The target is the Activator of Hsp90 ATPase homologue 1/2-like C-terminal domain-containing protein from the Microgenomates group.

Target sequence: MRQTYLINSPISKVWKALVDPKQIDAWGGGPSKMSDEVGFKFTLWGSQIFGKNLLVSKHKKLVQEWWSGKDRWDEPSTTTFSLSEENGKTKLELVHENVPEKNAKDINSGWKDFYLGPLKQLLEQK

Starting minibinder sequence: MSRRARRRLYRARPRRLIRVLRRYAREAGQPDLFEGVTEESLRNEDSVRRISRAIRSLEEARRLAGFFWQTALYTLRTVSERLRRQ

Here is the predicted structure of the unmutated complex.
Amino acid sequence: MRQTYLINSPISKVWKALVDPKQIDAWGGGPSKMSDEVGFKFTLWGSQIFGKNLLVSKHKKLVQEWWSGKDRWDEPSTTTFSLSEENGKTKLELVHENVPEKNAKDINSGWKDFYLGPLKQLLEQK
Amino acid sequence: MSRRARRRLYRARPRRLIRVLRRYAREAGQPDLFEGVTEESLRNEDSVRRISRAIRSLEEARRLAGFFWQTALYTLRTVSERLRRQ
Repeated sequence: MRQTYLINSPISKVWKALVDPKQIDAWGGGPSKMSDEVGFKFTLWGSQIFGKNLLVSKHKKLVQEWWSGKDRWDEPSTTTFSLSEENGKTKLELVHENVPEKNAKDINSGWKDFYLGPLKQLLEQK
Repeated sequence: MSRRARRRLYRARPRRLIRVLRRYAREAGQPDLFEGVTEESLRNEDSVRRISRAIRSLEEARRLAGFFWQTALYTLRTVSERLRRQ
């Protein structure tokens, strides 16, 4: 699935909101463990969501393996966050792959309601 | 982060959560499921337990993935605890 956000905030602040645990906690993804290092094993919402950083290209691209603590998936899903600048704003593109089709609508709503929506809201209130 | 900025962030979370839950209920054909739920309801433990059960019922009706239904329950609990301490 794909989502695109235009965020009225510099690219460096949007990046920090994805990889800095203090920012993640501030927009509602905490308690979190996160970093900008390849191979880092992260957790979100305590340990309800967890995974690993697969590719990190600062201010450009973050690829992560994602698991849910409650779902019994045979394989992890993959998230890709891609950032670019657009007229003083940041364009953030999400691609979420290897998600069962039966869950796709609810996962799409969850990204907006609990992750990237709150992230955008935090950054634009400053 | 200033005290004022932290306060605004937390207030937005309760109202946003209630709006999201009401939208989910409407989409599931249960528009009245969260009727009467307000930010004040989140200060009451019995109300929070009832809301939590309603969220689980919506998960079954909407077939919500585990990724984000747990975040809704966690968010409700966290926001309720914060509001009860104010």

All structures and effects on binding described here were predicted by a model, not measured in a laboratory.

## Round 1: Arg16 and Arg63

The binder's Arg16, in helix 1, was changed to Phe, and Arg63, in a loop, to His. Neither had assignable contacts, because the starting design could not be placed reliably on the target.

The variant ranked about level with the start and was dropped. Its placement remained just as uncertain.

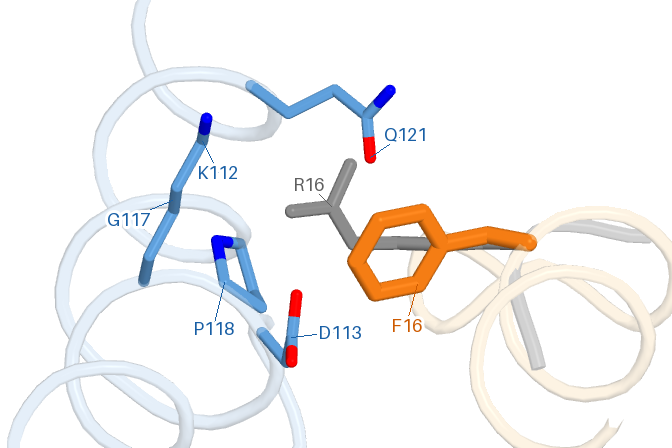
Arg16 to Phe near target Lys112, Asp113, Pro118 and Gln121, with the old side chain gray, the new one orange and the target's residues blue. Each close-up shows one of several predicted models, with close polar atoms joined by dashes; the discussion ignores those that don't recur across predictions.

## Round 2: Arg13 and Arg62

Arg13 to Ala in the binder's helix 1 was paired with Arg62 to His in helix 3, again with no known contacts to lose.

The ranking hardly moved, and the starting design stayed. Removing these positive charges was not enough to settle the binder on the target.

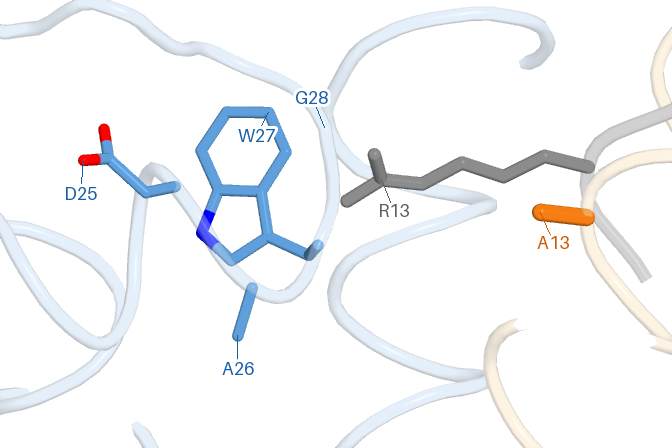
Arg13 to Ala, with target Asp25, Ala26, Trp27 and Gly28.

## Round 3: Arg13

The only change was Arg13 to Trp, at a helix 1 position still without a defined partner.

This design far outperformed the start in silico and became the best design so far. Trp13 lay against the target's Phe114 and Pro118 and hydrogen-bonded to the backbone of target Trp27. Since Ala had produced no such pose, the gain probably came from a nonpolar side chain large enough to reach this patch.

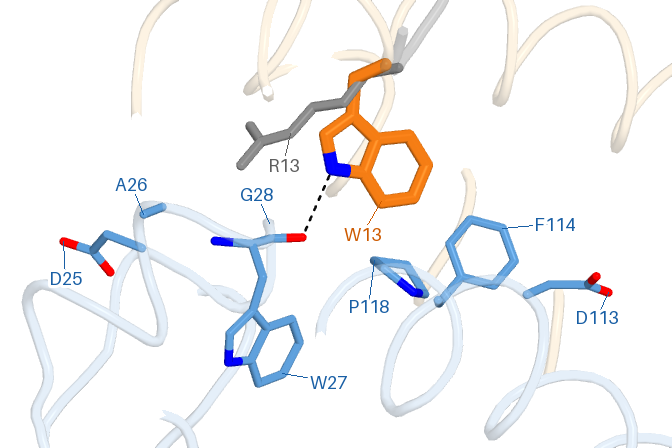
Arg13 to Trp, with target Trp27, Gly28, Phe114 and Pro118.

## Round 4: Ala5 and Trp13

Ala5 to Pro altered a binder loop residue whose backbone hydrogen-bonded to target Gln125. Trp13 to Tyr replaced the ring that touched target Trp27, Phe114 and Pro118.

The pair was expected to hurt binding and was not kept. Pro5 had no lasting contact, and Tyr13 retained only Pro118. Proline lacks a backbone NH and tyrosine covers less surface than tryptophan, so either could have been responsible.

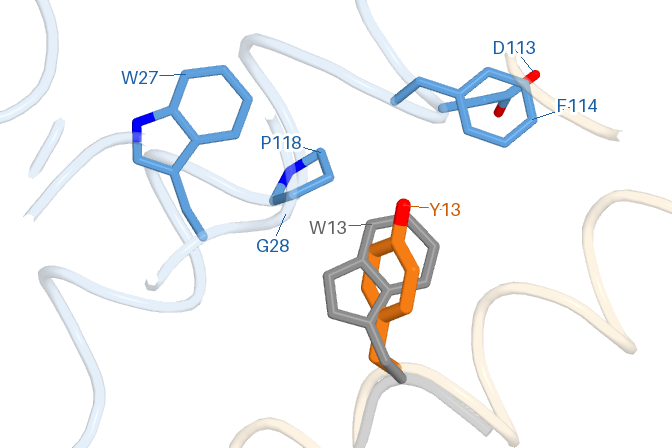
Trp13 to Tyr, with target Trp27, Phe114 and Pro118.

## Round 5: Leu64 and Thr78

The binder's Leu64, a loop residue grazing target Asp106, became Gly. Thr78, in helix 4 and without a steady partner, became Tyr.

The prediction was essentially unchanged, so the round 3 design remained. Gly64 only brushed target Asp71 and Asn103, and Tyr78 found no regular partner, suggesting that both positions were peripheral in this pose.

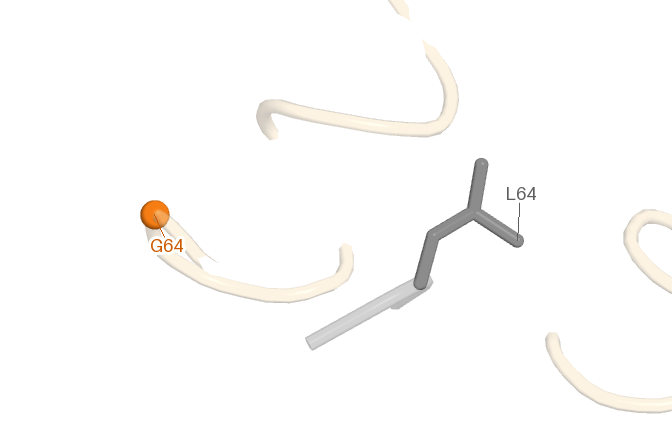
Leu64 to Gly, with the old binder overlaid on the new pose and no target residue near enough to draw.

## Round 6: Tyr10 and Thr71

Tyr10 to Asn replaced a binder loop residue that hydrogen-bonded to the backbone of target Asp25. Thr71 to Val, in helix 4, altered a side chain resting against target Trp45 and Phe114.

The variant ranked higher, and both changes were carried forward. Asn10 made no steady contact, while Val71 kept both aromatic partners and added target Ile49. Exchanging a hydroxyl for a methyl plausibly suited these hydrophobic surroundings, though that change was not tested alone.

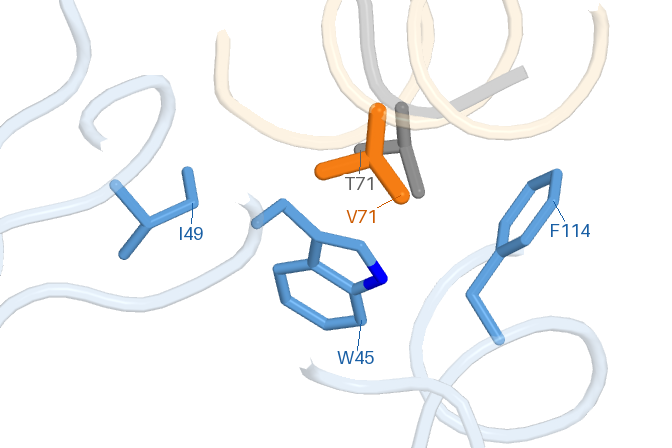
Thr71 to Val, with target Trp45, Ile49 and Phe114.

## Round 7: Trp13 and Phe67

Trp13 to Leu came with Phe67 to Thr in the binder's helix 4. Trp13 had been touching target Gly28, Phe114 and Pro118, while Phe67 nestled among target Ile49, Trp66, Trp67, Ser68, Trp73, His96 and Ile107.

Together they were expected to help, giving a new best design so far. The pose shifted. Leu13 held on to Pro118, and Thr67 touched target Ile49 and hydrogen-bonded to Ser68, Asp71 and, through its own backbone, Asp106. The binder's Asn10 now met target Trp27 and formed a backbone-to-backbone hydrogen bond with Ala26. The smaller side chains may have let the binder reseat itself, offsetting the lost aromatic packing.

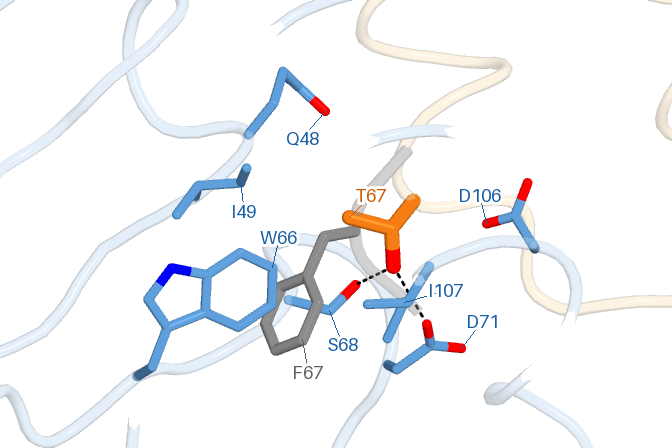
Phe67 to Thr, with target Ile49, Trp66, Ser68, Asp71 and Asp106.

## Round 8: Ala12

Ala12 to Asn enlarged a residue in the binder's helix 1 that only skimmed target Gln121 and Gln125.

It underperformed in silico and was discarded. Asn12 pressed against Gln121, but the binder's Leu9 lost target Ala26 and Gln125, and Asn10 lost target Trp27. The extra bulk seemed to displace the neighboring loop.

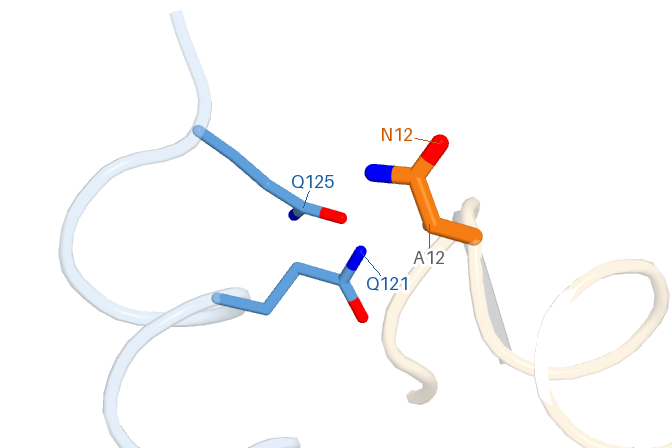
Ala12 to Asn, with target Gln121 and Gln125.

## Round 9: Leu9 and Leu13

Leu9 to Arg altered a binder loop residue that leaned on target Ala26 and hydrogen-bonded through its backbone to Gln125. Leu13 to Tyr replaced the side chain lying against target Pro118.

The result ranked lower, leaving the round 7 design in place. Arg9 kept the backbone bond but lost Ala26. Tyr13 added target Trp27, Gly28 and a hydrogen bond to the Phe114 backbone, yet the binder's Asn10 lost target Trp27 and its Tyr24 lost target Asp113. The local gains may have come at the expense of the surrounding fit.

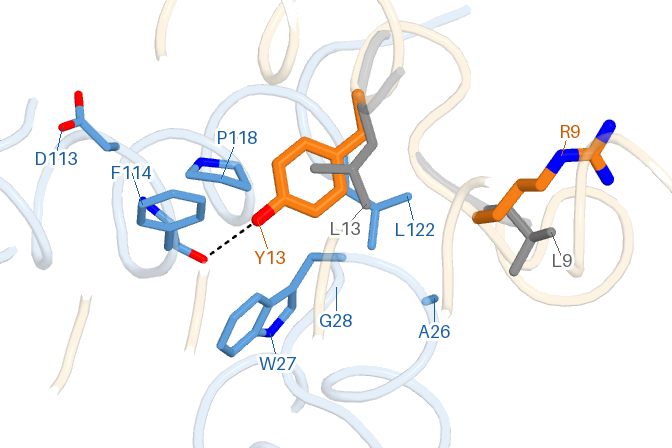
Leu9 to Arg and Leu13 to Tyr, with target Ala26, Trp27, Gly28, Phe114 and Pro118.

## Round 10: Asn10

Asn10 to Leu was made alone. This binder loop residue had sat against target Trp27 and Leu122, paired backbones with Ala26, and hydrogen-bonded to Gln121 and the Pro118 backbone.

The design ranked far lower and was rejected. Leu10 had no stable contact, and the binder's Arg11 lost its bonds to target Gln125 and Lys126. Leucine is similar in size to asparagine but its side chain cannot hydrogen-bond, so the amide had probably been anchoring the loop.

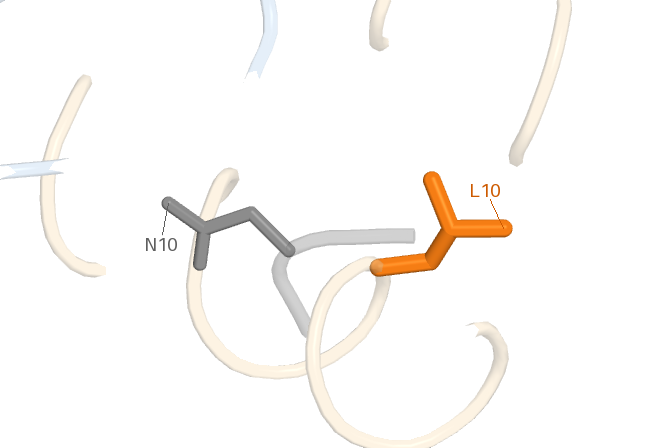
Asn10 to Leu, with the old binder superimposed on the new pose and no target residue within drawing range.

## Round 11: Asn10 and Leu17

Asn10 to Asp put a charge into that same hydrogen-bond network. Leu17 to Val shortened a residue in the binder's helix 1 that lightly touched target Phe114.

These changes were predicted to hurt and were not adopted. Asp10 kept target Ala26, Gln121 and Leu122 and bonded to Gln125, but lost Trp27 and Pro118. Val17 had no steady contact. Unlike asparagine, charged aspartate cannot donate a side-chain hydrogen bond to a backbone carbonyl, which could explain the lost Pro118 bond, although Val17 may also have contributed.

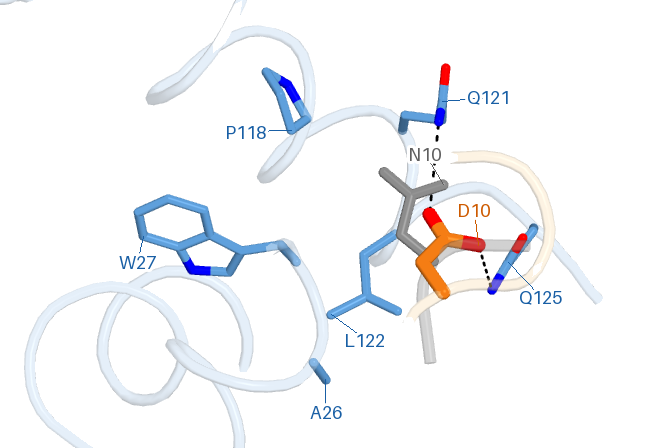
Asn10 to Asp, with target Ala26, Trp27, Pro118, Gln121 and Gln125.

## Round 12: Arg8 and Arg16

The binder's Arg8 and Arg16 were both changed to Tyr. Arg8, in a loop, had been at the fringe of target Ala26, Leu122 and Gln125. Arg16 had stretched along target Gly117, Pro118 and Gln121, hydrogen-bonding to Gln121 and the backbones of Lys112 and Asp113.

The variant underperformed by a wide margin in silico and was set aside. Tyr16 kept the backbone bonds but lost Gly117 and the Gln121 hydrogen bond. Tyr8 spread over target Trp27, Pro118, Gln121, Leu122 and Gln125, while the binder's Asn10 lost target Ala26 and Trp27. Tyr8 may have competed for the surface Asn10 needed.

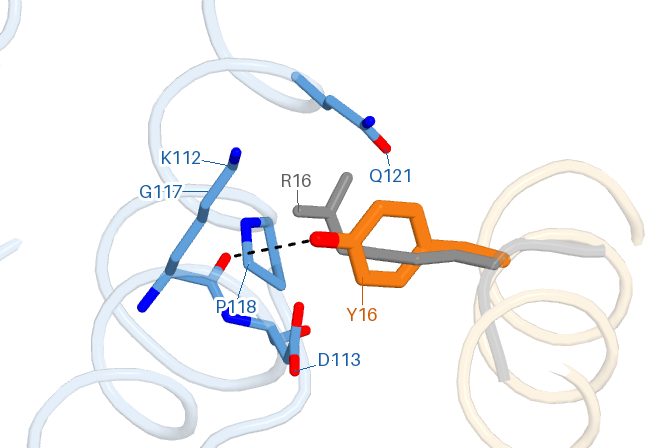
Arg16 to Tyr, with target Lys112, Asp113, Gly117, Pro118 and Gln121.

## Round 13: Arg62, Gly66 and Tyr74

The binder changes were Arg62 to His in helix 3, Gly66 to Ser in a loop, and Tyr74 to Ile in helix 4. Arg62 had been near the like charge of target Lys105, Gly66 scarcely reached target Asp106, and Tyr74 covered target Pro31, Trp45, Gly46 and Gln48.

The combination outperformed the round 7 design in silico and replaced it. His62 hydrogen-bonded to Asp106, Ser66 settled against that same residue, and Ile74 kept Trp45 and Gln48. Trading charge repulsion for a hydrogen bond was a plausible benefit, but no change could be credited separately. His62 had shown no benefit in round 2, when the binder lacked a defined pose.

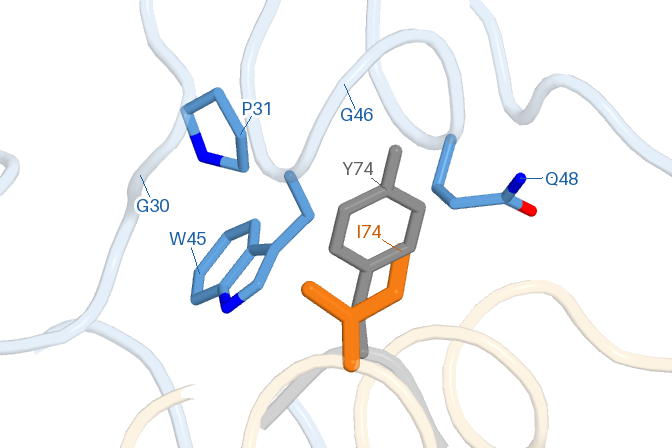
Tyr74 to Ile, with target Pro31, Trp45, Gly46 and Gln48.

## Round 14: Arg11 and Leu17

Arg11 to Asn shortened a binder loop residue that lay along target Gln125, bonded to it through the backbone, and reached the backbone of Lys126. Leu17 to Ile altered the marginal contact with target Phe114.

The pair ranked lower and was left behind. Asn11 bonded to Gln125 but not Lys126, and Ile17 fitted more closely against Phe114. The binder's Arg8 also lost its bonds to target Leu122 and Gln125. Arginine's reach may have helped secure the end of the target chain.

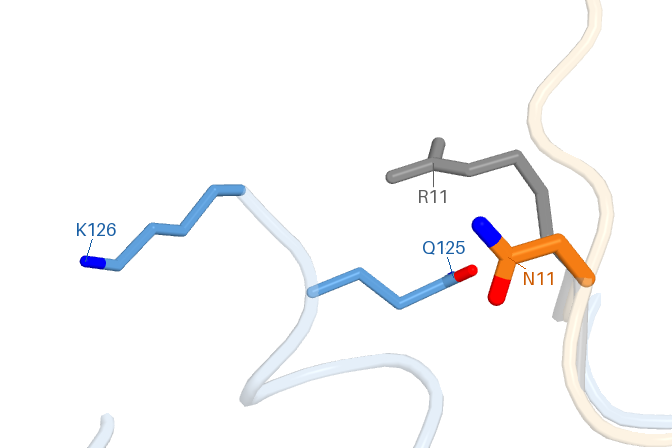
Arg11 to Asn, with target Gln125 and Lys126.

## Round 15: Arg11, Arg16 and Ile74

Arg11 to Ile, Arg16 to Lys and Ile74 to His were combined. The binder's Arg11 had held target Gln125 and Lys126, Arg16 had bridged the target's Lys112 and Asp113 to Gln121, and Ile74 had rested on target Trp45 and Gln48.

This was expected to hurt substantially, and the round 13 design stayed. Ile11 had no persistent contact, Lys16 merely lay against Asp113, and His74 exchanged Gln48 for target Pro31. Lysine preserved the charge but not the hydrogen bonds, suggesting a role for arginine's broad guanidinium group, though the three effects could not be separated.

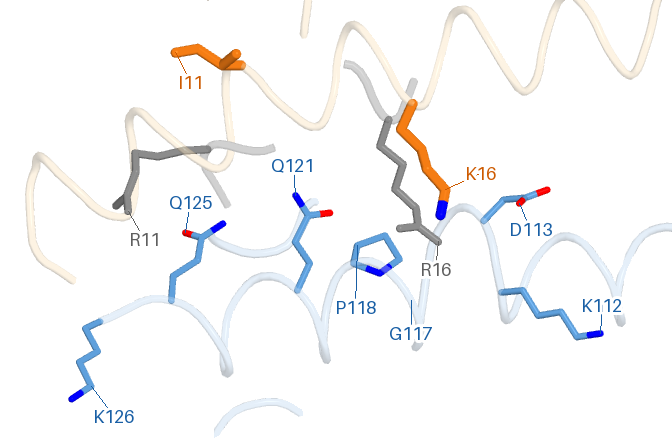
Arg11 to Ile and Arg16 to Lys, with target Lys112, Asp113, Gln121, Gln125 and Lys126.

## Round 16: Leu13 and Leu64

Leu13 to Phe changed the binder's contact with target Pro118. Leu64 to Val changed a loop residue loosely adjoining target Lys102, Asn103 and Asp106.

The variant ranked much lower and was not retained. Phe13 still touched only Pro118, and Val64 had no steady partner. The binder's Asn10 lost target Trp27 and its bond to Gln121. A ring at position 13 may have crowded the loop in this pose, as Tyr might have in round 9, but an effect of Val64 could not be excluded.

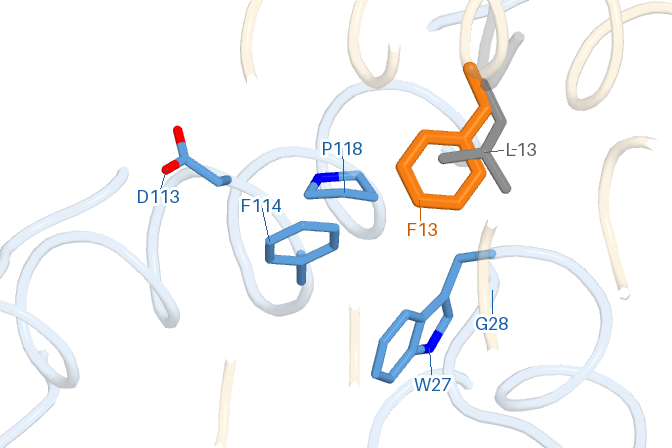
Leu13 to Phe, with target Trp27, Gly28, Phe114 and Pro118.

## What the predictions favored

The round 13 design was the best overall, ranking far above the start with a confidently predicted interface. It carried Tyr10 to Asn, Arg13 to Leu, Arg62 to His, Gly66 to Ser, Phe67 to Thr, Thr71 to Val and Tyr74 to Ile.

Final sequence: MSRRARRRLNRALPRRLIRVLRRYAREAGQPDLFEGVTEESLRNEDSVRRISRAIRSLEEAHRLASTFWQVALITLRTVSERLRRQ

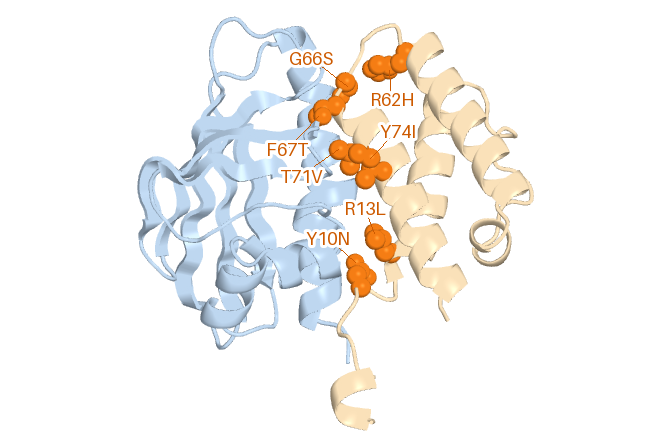
The final complex, with the target pale blue, the binder pale orange and side chains that differ from the start as orange spheres.

The predictions favored a binder loop, residues 8 to 11, hydrogen-bonded to target Ala26 and the stretch from Pro118 to Lys126. Asn10 had the clearest support, apparently for its compact amide, with Leu9 and the long Arg8 and Arg11 around it. In helix 1, they favored small Ala12, a nonpolar residue at 13 against target Pro118, and Arg16 bonding along the target helix. The binder's Arg23 formed a salt bridge with target Asp113, which Tyr24 also hydrogen-bonded, though neither was varied.

In helix 4, the modelled interface placed hydrophobic Phe68, Val71, Ala72 and Ile74 over the target surface formed by Trp45, Ile49 and Phe114. Polar residues lined it, with binder His62 and Ser66 at target Asp106, Thr67 at target Gln48 and Thr75 at target Trp45.

The predictions argued most directly against Leu at binder position 10 and Asn at 12. With less certainty, since changes came in groups, they disfavored Asp10, replacing Arg8, Arg11 or Arg16, positive charge near target Lys105, and aromatic rings at 13 once the pose had shifted. New local contacts generally did not pay when the loop around Asn10 lost its hold.